The surface this nanobody covers on its target, a DUF2493 domain-containing protein, is made of a helical stretch bearing a tryptophan, a largely hydrophobic patch on the neighbouring strands, and a rim of loops. We compare a series of mutants, each against the working design, meaning the best one so far. Every structure and every change in binding is a computed prediction, untested by measurement.

The target sequence is: MTFNIGNDFRVIIAGGRDFNNYDVLYQCAKWALLNYIHSDIPITIVSGTARGADSLGESFAKDNSFSILPIPADWKRYGKKAGYLRNAEMAKHANALIAFWDGHSRGTRHMIDLAYKHNLEVLIFDYQGNLNRGD

The starting nanobody is: QVQLVESGGGLVQAGGSLRLSCAASGSTDGIYTMGWYRQAPGKQRELVAAIAPFSITNYGDFVKGRFTISRGNAKNTVYLQMNSLSVEDTAVYYCAALVLDRSGNEETYWGQGTQVTVSS

In silico complex, binder last:
Amino acid sequence: MTFNIGNDFRVIIAGGRDFNNYDVLYQCAKWALLNYIHSDIPITIVSGTARGADSLGESFAKDNSFSILPIPADWKRYGKKAGYLRNAEMAKHANALIAFWDGHSRGTRHMIDLAYKHNLEVLIFDYQGNLNRGD
Amino acid sequence: QVQLVESGGGLVQAGGSLRLSCAASGSTDGIYTMGWYRQAPGKQRELVAAIAPFSITNYGDFVKGRFTISRGNAKNTVYLQMNSLSVEDTAVYYCAALVLDRSGNEETYWGQGTQVTVSS
């Protein structure tokens, strides 16, 4: 089931806070979004505003003139739960997830699990840009 | 190298249904699009259905509403559900996989084909 609230395609770009390879992210995201980039449908990058993959995803949006929908965690209000609540909010506002995951990060695992629960389309790349089948 | 194995073809009466499946093996991580083409004797090969990342689908004009492409639980498997078949659907159906690398180089791999025959 495809979730579609607006006239844009909304993609979460997320992953480890230690992911720092913009060239890999750029090539993987361009590959994944090729059909939308060649369409008239606007693309919005949904960002959790964290370091690492989130921040690089925002750079990808800026470099391609895509809109950014920032959904930051409210650490003051929710403390340690803020990241989990932020991930849940992102899943409600998106059509898809592109994740950069080392296979171990629990925060990235949680984002992936939520994306599946919300029937988002999910692509998972390792830090070298190899597509992981979501195993 | 990508190898494609089709199954599900055969003989069916008009109005009937068939489900084709195609499994990819080998170097599959660059597969961008999978789908089916068909070719009847004396005709050009034509697109039946294809599926791309984020479940973007494309159908030949003759197919809309009757056939549905989907992904299987196995990540390298696609299905074609063909309903309301008519004699005009008789053809060899070929699975195809488009491999597209991140540098823009592309290559298409084809299965051996499976015969679909619709009798009246």

Numbering runs sequentially along each chain, without an antibody scheme. At the start, the binder's Tyr32 in CDR1 meets the target helix at Trp31, Leu34 and Asn35. In CDR2, Phe54 lies between the target's helix and strands, Ser55 hydrogen-bonds to target Glu121, and Ile56 rests on target Asn35 and Tyr36. From CDR3, Leu100 and Arg102 both reach target Trp31.

Will Val99Ser let the binder engage the target more strongly? Yes, the prediction is for stronger binding. Neither side chain at this CDR3 position keeps a contact with the target, but the binder settles differently. Its Ile31 backbone and Thr33 gain hydrogen bonds to target Trp31 and Asn35 respectively, and its Pro53 meets target Ala32, while its Phe54 and Ser55 give up some contacts. The benefit seems indirect, and Ser99 enters the working design.

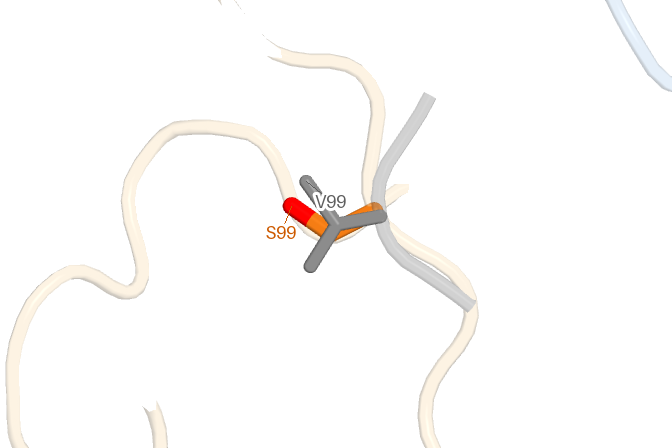
Val99Ser, with the old binder laid onto the new pose, the old side chain gray and the new one orange; target residues, blue in other close-ups, are too distant to appear. Here and below, any dashes link polar atoms that lie close in one sampled model; only those that persist from model to model count as bonds in the text.

Would Arg102Leu disrupt binding? Yes, the predicted disruption is severe. In the working design, this CDR3 arginine hydrogen-bonds through its backbone to target Gln27, whereas the mutant cannot be placed reliably on the target. Leucine has the same backbone groups, so arginine's length or charge may be what matters.

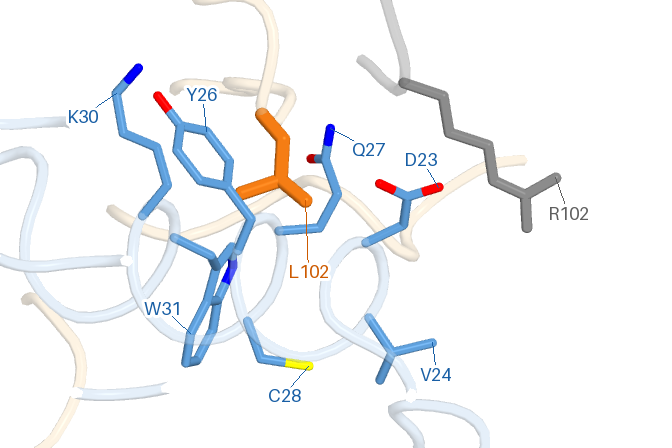
Arg102Leu laid onto the earlier pose, near target Gln27, Cys28 and Trp31.

What is the verdict on Asp101Glu? It is computed to be highly detrimental. The CDR3 aspartate has no lasting target contact, yet lengthening it by one carbon leaves the binding pose uncertain. The contacts do not explain this, though the shorter side chain might help shape the loop.

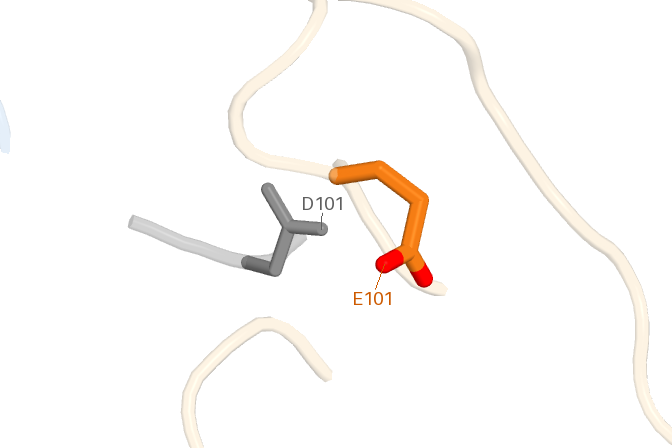
Asp101Glu, with no target residue near enough to show.

Will Thr33Phe tighten the binder's hold? No, a far weaker hold is expected. This CDR1 threonine hydrogen-bonds to target Asn35. Phenylalanine has no hydroxyl to offer and needs much more room, and either difference could be why no dependable pose emerges.

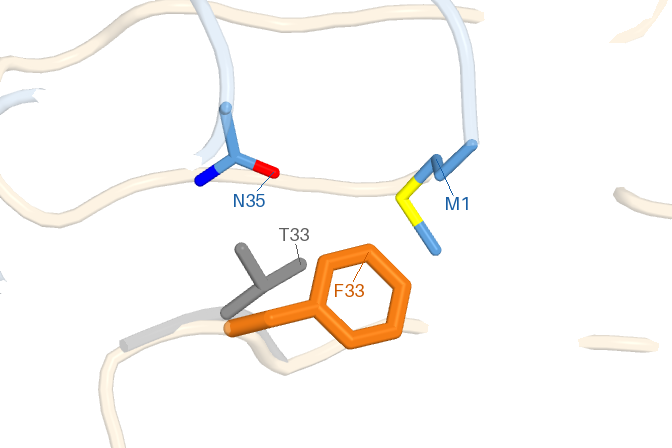
Thr33Phe superimposed on the earlier pose, beside target Met1 and Asn35.

Would Asn58Asp interfere with binding? Yes, modelled binding weakens. The CDR2 asparagine has no stable partner on the target, while aspartate lies against target Thr2 and Phe3. Elsewhere, binder Glu106 gains contact with target His38, and binder Lys75 leaves target Arg133. Added contact need not be favorable, and here it may put a charge where nothing compensates for it.

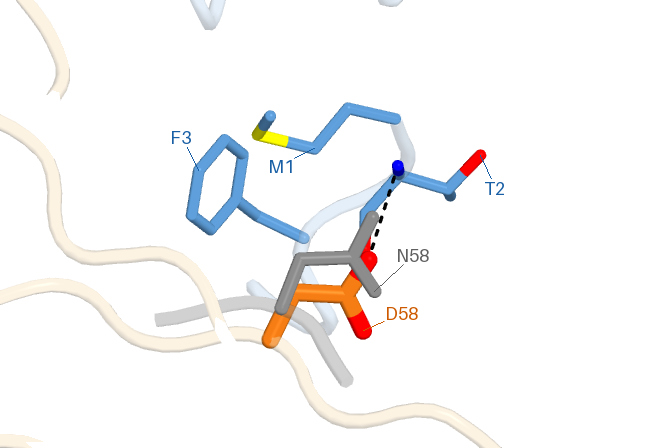
Asn58Asp beside target Met1, Thr2 and Phe3.

How should we judge Pro53Val? It is predicted to be beneficial. Proline in this CDR2 position touches target Trp31 and Ala32, and valine only Trp31. However, that tryptophan also gains a hydrogen bond from the binder's Gly30 backbone and contact with its Leu100. Removing proline's backbone constraint may let the loops fit around it better. Val53 joins Ser99 in the working design.

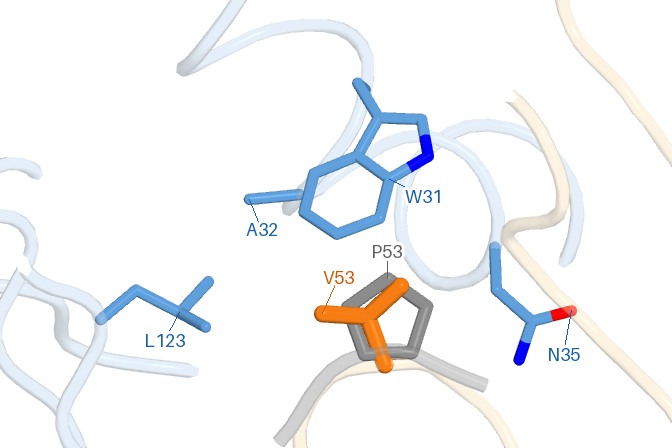
Pro53Val among target Trp31, Ala32, Asn35 and Leu123.

Will Phe54Val give stronger engagement? No, computed binding is much weaker. The CDR2 ring spans target Ala32, Leu33 and Tyr36 on the helix and Phe9, Ala96, Ile98, Glu121 and Leu123 on the strands. Valine falls short of Leu33, Ala96, Ile98 and Leu123, probably leaving a hydrophobic pocket underfilled. A restored hydrogen bond from binder Ser55 to target Glu121 does not make up the difference.

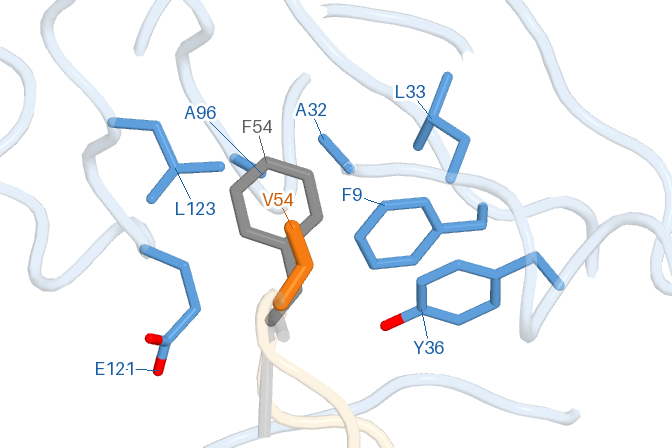
Phe54Val with target Phe9, Ala32, Leu33, Tyr36, Ala96, Glu121 and Leu123.

Would Leu100Arg upset the interaction? Yes, a large loss is predicted. This CDR3 leucine lies across target Lys30, Trp31 and Leu34, and arginine retains only Leu34. The binder's Ile31 and Glu106 lose contacts too. A positive charge is plausibly a poor match for a hydrophobic patch bordered by lysine.

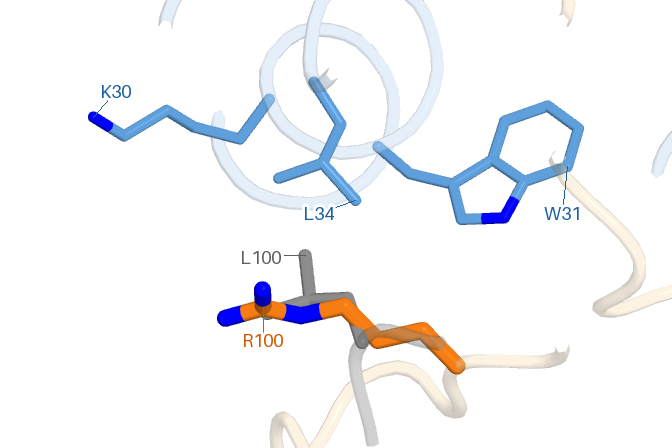
Leu100Arg next to target Lys30, Trp31 and Leu34.

And the verdict on Leu100Thr? It is strongly detrimental in the model. Threonine merely grazes target Trp31, giving up leucine's contacts with Lys30 and Leu34, although binder Arg102 gains contact with target Gln27. Since threonine is uncharged, lost hydrophobic coverage looks like a cost in its own right.

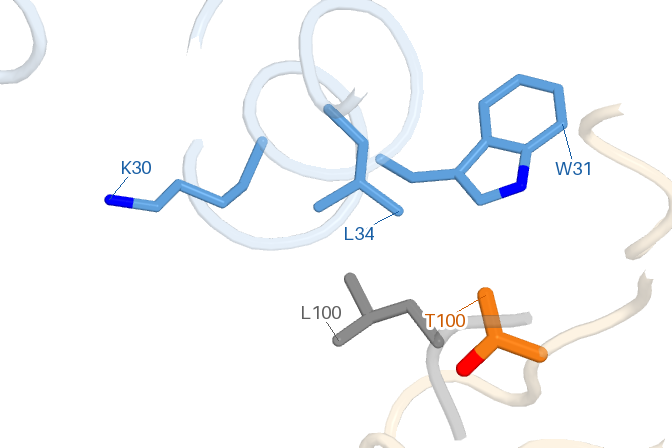
Leu100Thr with target Lys30, Trp31 and Leu34.

Will Val53Leu strengthen the interaction? No, it is expected to weaken it greatly. Valine sits against target Trp31, but with leucine the binder finds no convincing placement. Both proline and valine are accommodated here, which suggests room for only a compact side chain.

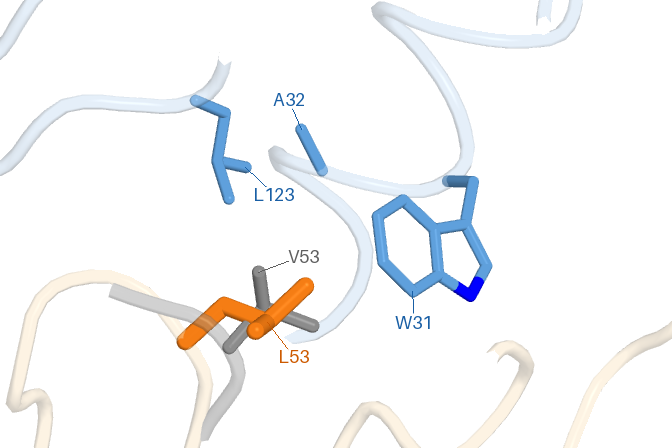
Val53Leu near target Trp31, Ala32 and Leu123.

Would Leu100Tyr disturb binding? Yes, predicted binding falls sharply. Tyrosine keeps target Trp31 and Leu34, loses Lys30 and hydrogen-bonds to Gln27, while binder Ser55 regains its bond to target Glu121. These contacts hardly explain so large a drop. With arginine and threonine also disfavored, leucine's particular shape and nonpolar character may be what suits the site.

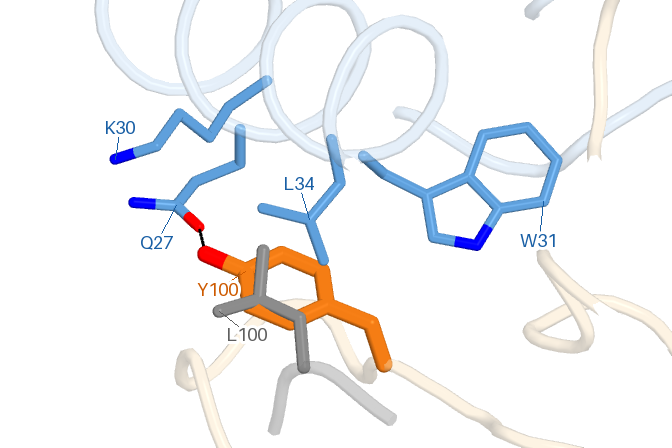
Leu100Tyr alongside target Gln27, Lys30, Trp31 and Leu34.

What do we make of Asp29Leu? It is modelled as very harmful. The CDR1 aspartate only brushes target Trp31, yet the mutant has no well-defined pose. So faint a contact cannot account for the result, and a role in the loop's conformation is only a possibility.

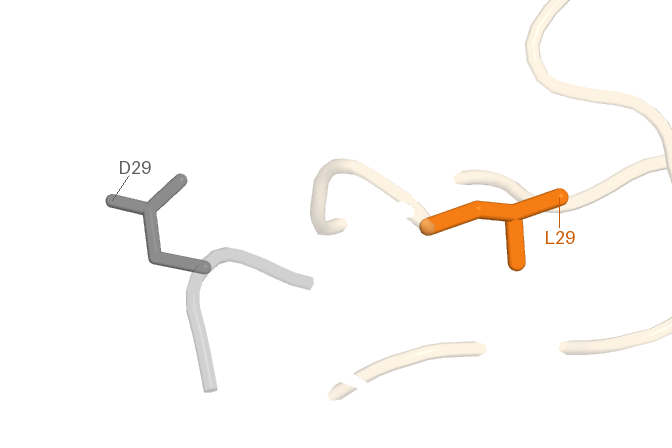
Asp29Leu laid onto the earlier pose, with no target residue in range.

Will Ile56Phe let the binder grip more firmly? Yes, far more firmly by prediction. Isoleucine at this CDR2 position touches target Phe3 and Tyr36, while phenylalanine lies along Asn35, Tyr36 and Ser39, where the helix gives way to a loop. The binder also repositions: its Tyr32 hydrogen-bonds to the backbone of target Trp31 and Leu34, and its Ser55 to target Glu121, as its Gly30 and Ile31 lose their bonds to Trp31. The broad ring may cover the helix end better and favor this seating. The working design now carries Pro53Val/Ile56Phe/Val99Ser.

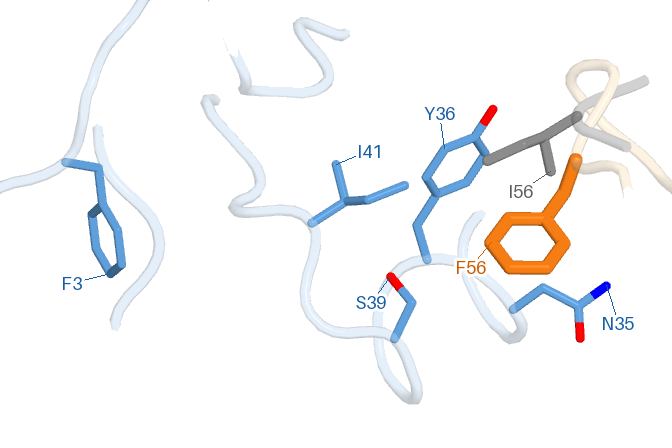
Ile56Phe with target Phe3, Asn35, Tyr36, Ser39 and Ile41.

Would Asp29Leu disrupt binding in this new setting? Yes, the computed loss is again large. Aspartate now skims target Leu131 and Arg133, and leucine holds no steady contact. Nearby, binder Tyr32 loses its contacts with target Trp31 and Leu34, consistent with an indirect effect on CDR1.

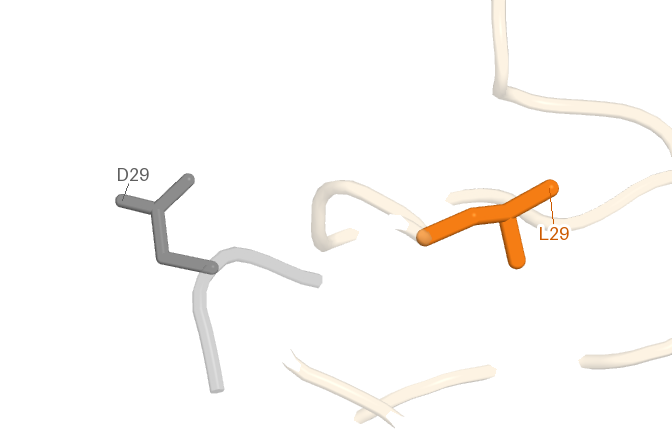
Asp29Leu, with the old binder laid onto the new pose and no target residue close enough to draw.

Where does Arg102Asn leave us? It leaves us with much poorer predicted binding. Arginine now stretches over target Gln27, Cys28, Trp31 and Gly129, whereas asparagine scarcely reaches Asn130. The binder's Tyr32 and Leu100 also lose hydrogen bonds to the helix. Shorter replacements, whether polar or nonpolar, fare badly, which points to arginine's reach or charge.

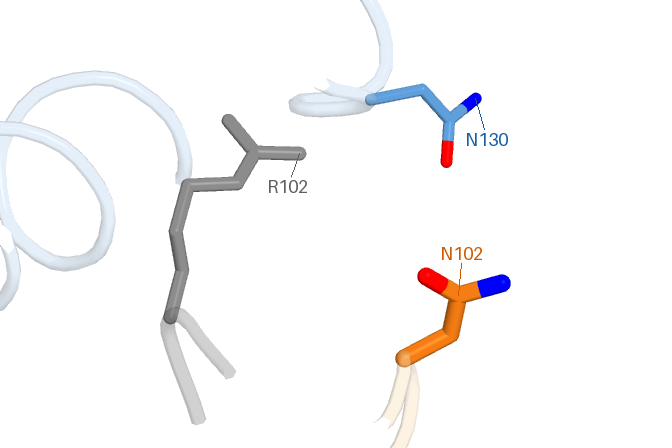
Arg102Asn near target Asn130, with the old binder laid onto the new pose.

Will Tyr32Met make engagement stronger? No, it is expected to be about as strong. Tyrosine leans on target Trp31 and hydrogen-bonds to the backbone of Trp31, Ala32 and Leu34. Methionine drops those bonds but nestles against Trp31 and Leu34, so nonpolar contact can apparently stand in for them. The working design keeps Tyr32.

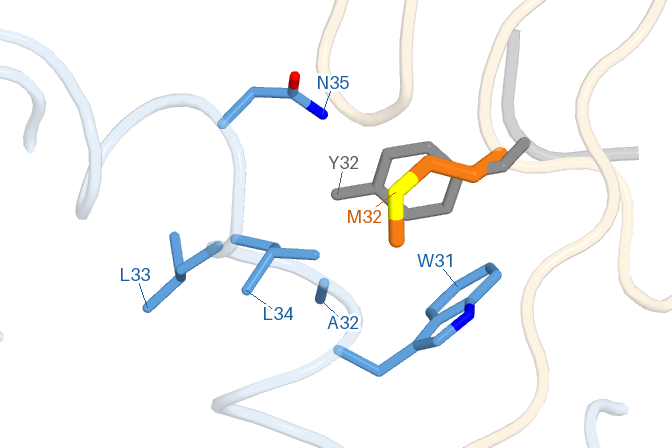
Tyr32Met beside the target stretch from Trp31 to Asn35.

Would Ser55Met impair binding? Yes, heavily, according to the prediction. Serine's hydrogen bond to target Glu121 gives way to simple contact, probably a poor exchange beside a carboxylate. The binder's Tyr32 and Leu100 lose hydrogen bonds to the helix, and new ones from its Gly30, Ile31 and Thr33 do not compensate.

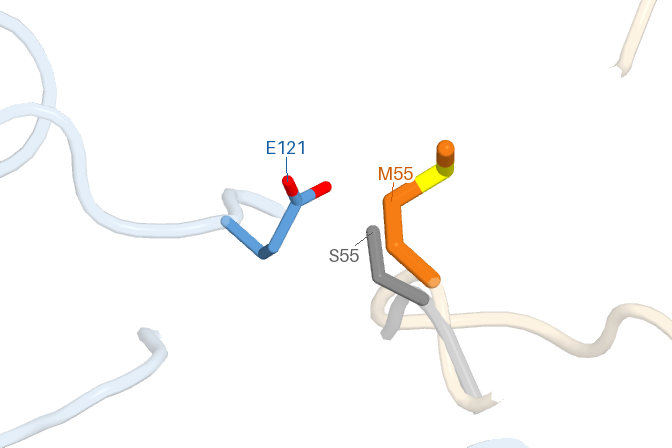
Ser55Met next to target Glu121.

What is the verdict on Ser55Thr? It is predicted to be detrimental, though less so than methionine. Threonine keeps the hydrogen bond to target Glu121 and adds one through its backbone, yet binder Tyr32 and Leu100 again lose bonds to the helix. Both replacements are larger than serine, so bulk here may unsettle the wider interface even when a hydroxyl remains.

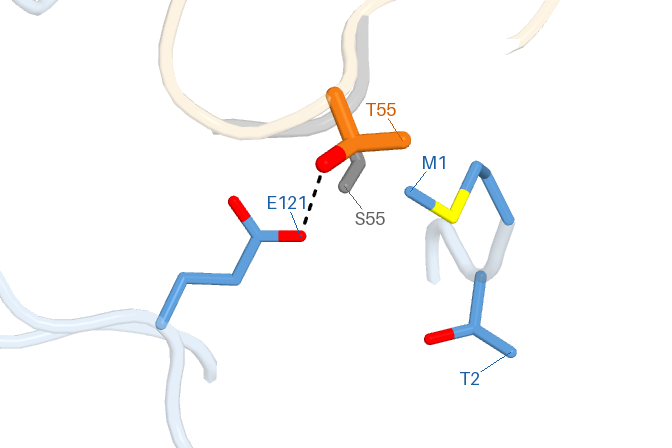
Ser55Thr with target Met1, Thr2 and Glu121.

The best design of the series is therefore Pro53Val/Ile56Phe/Val99Ser, predicted to bind far better than the start and with a confidently modelled interface.

Its sequence is: QVQLVESGGGLVQAGGSLRLSCAASGSTDGIYTMGWYRQAPGKQRELVAAIAVFSFTNYGDFVKGRFTISRGNAKNTVYLQMNSLSVEDTAVYYCAALSLDRSGNEETYWGQGTQVTVSS

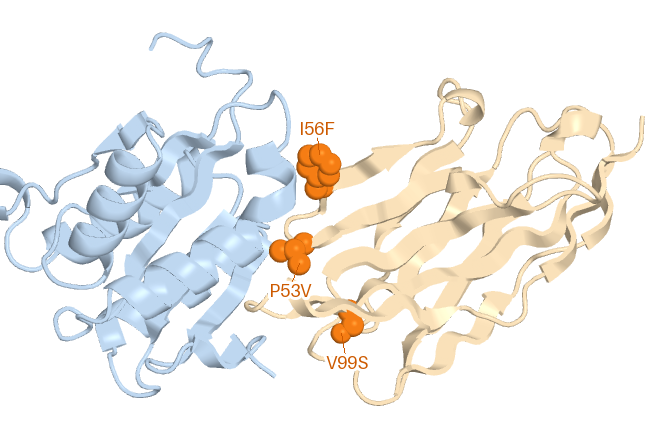
The whole final complex, with the target pale blue, the binder pale orange and the side chains of Pro53Val/Ile56Phe/Val99Ser as orange spheres.

So what does this target want from a binder? The predictions favor a CDR2 with phenylalanine at 54 to fill the pocket between helix and strands, and another at 56 to cover the helix end. Beside these they favor a compact valine at 53 against target Trp31 and Ala32, and a small serine at 55 bonding to target Glu121. Target Trp31 is also met by the binder's leucine at 100, its long arginine at 102, and either tyrosine or methionine at 32.

The predictions also favor the binder's Ser99, Asp29 and Asp101, although these have little or no target contact. They argue against shrinking binder positions 54 or 102, enlarging 33 or 55, going beyond valine's size at 53, placing a negative charge at 58, or exchanging Leu100 for a charged, small polar or aromatic side chain.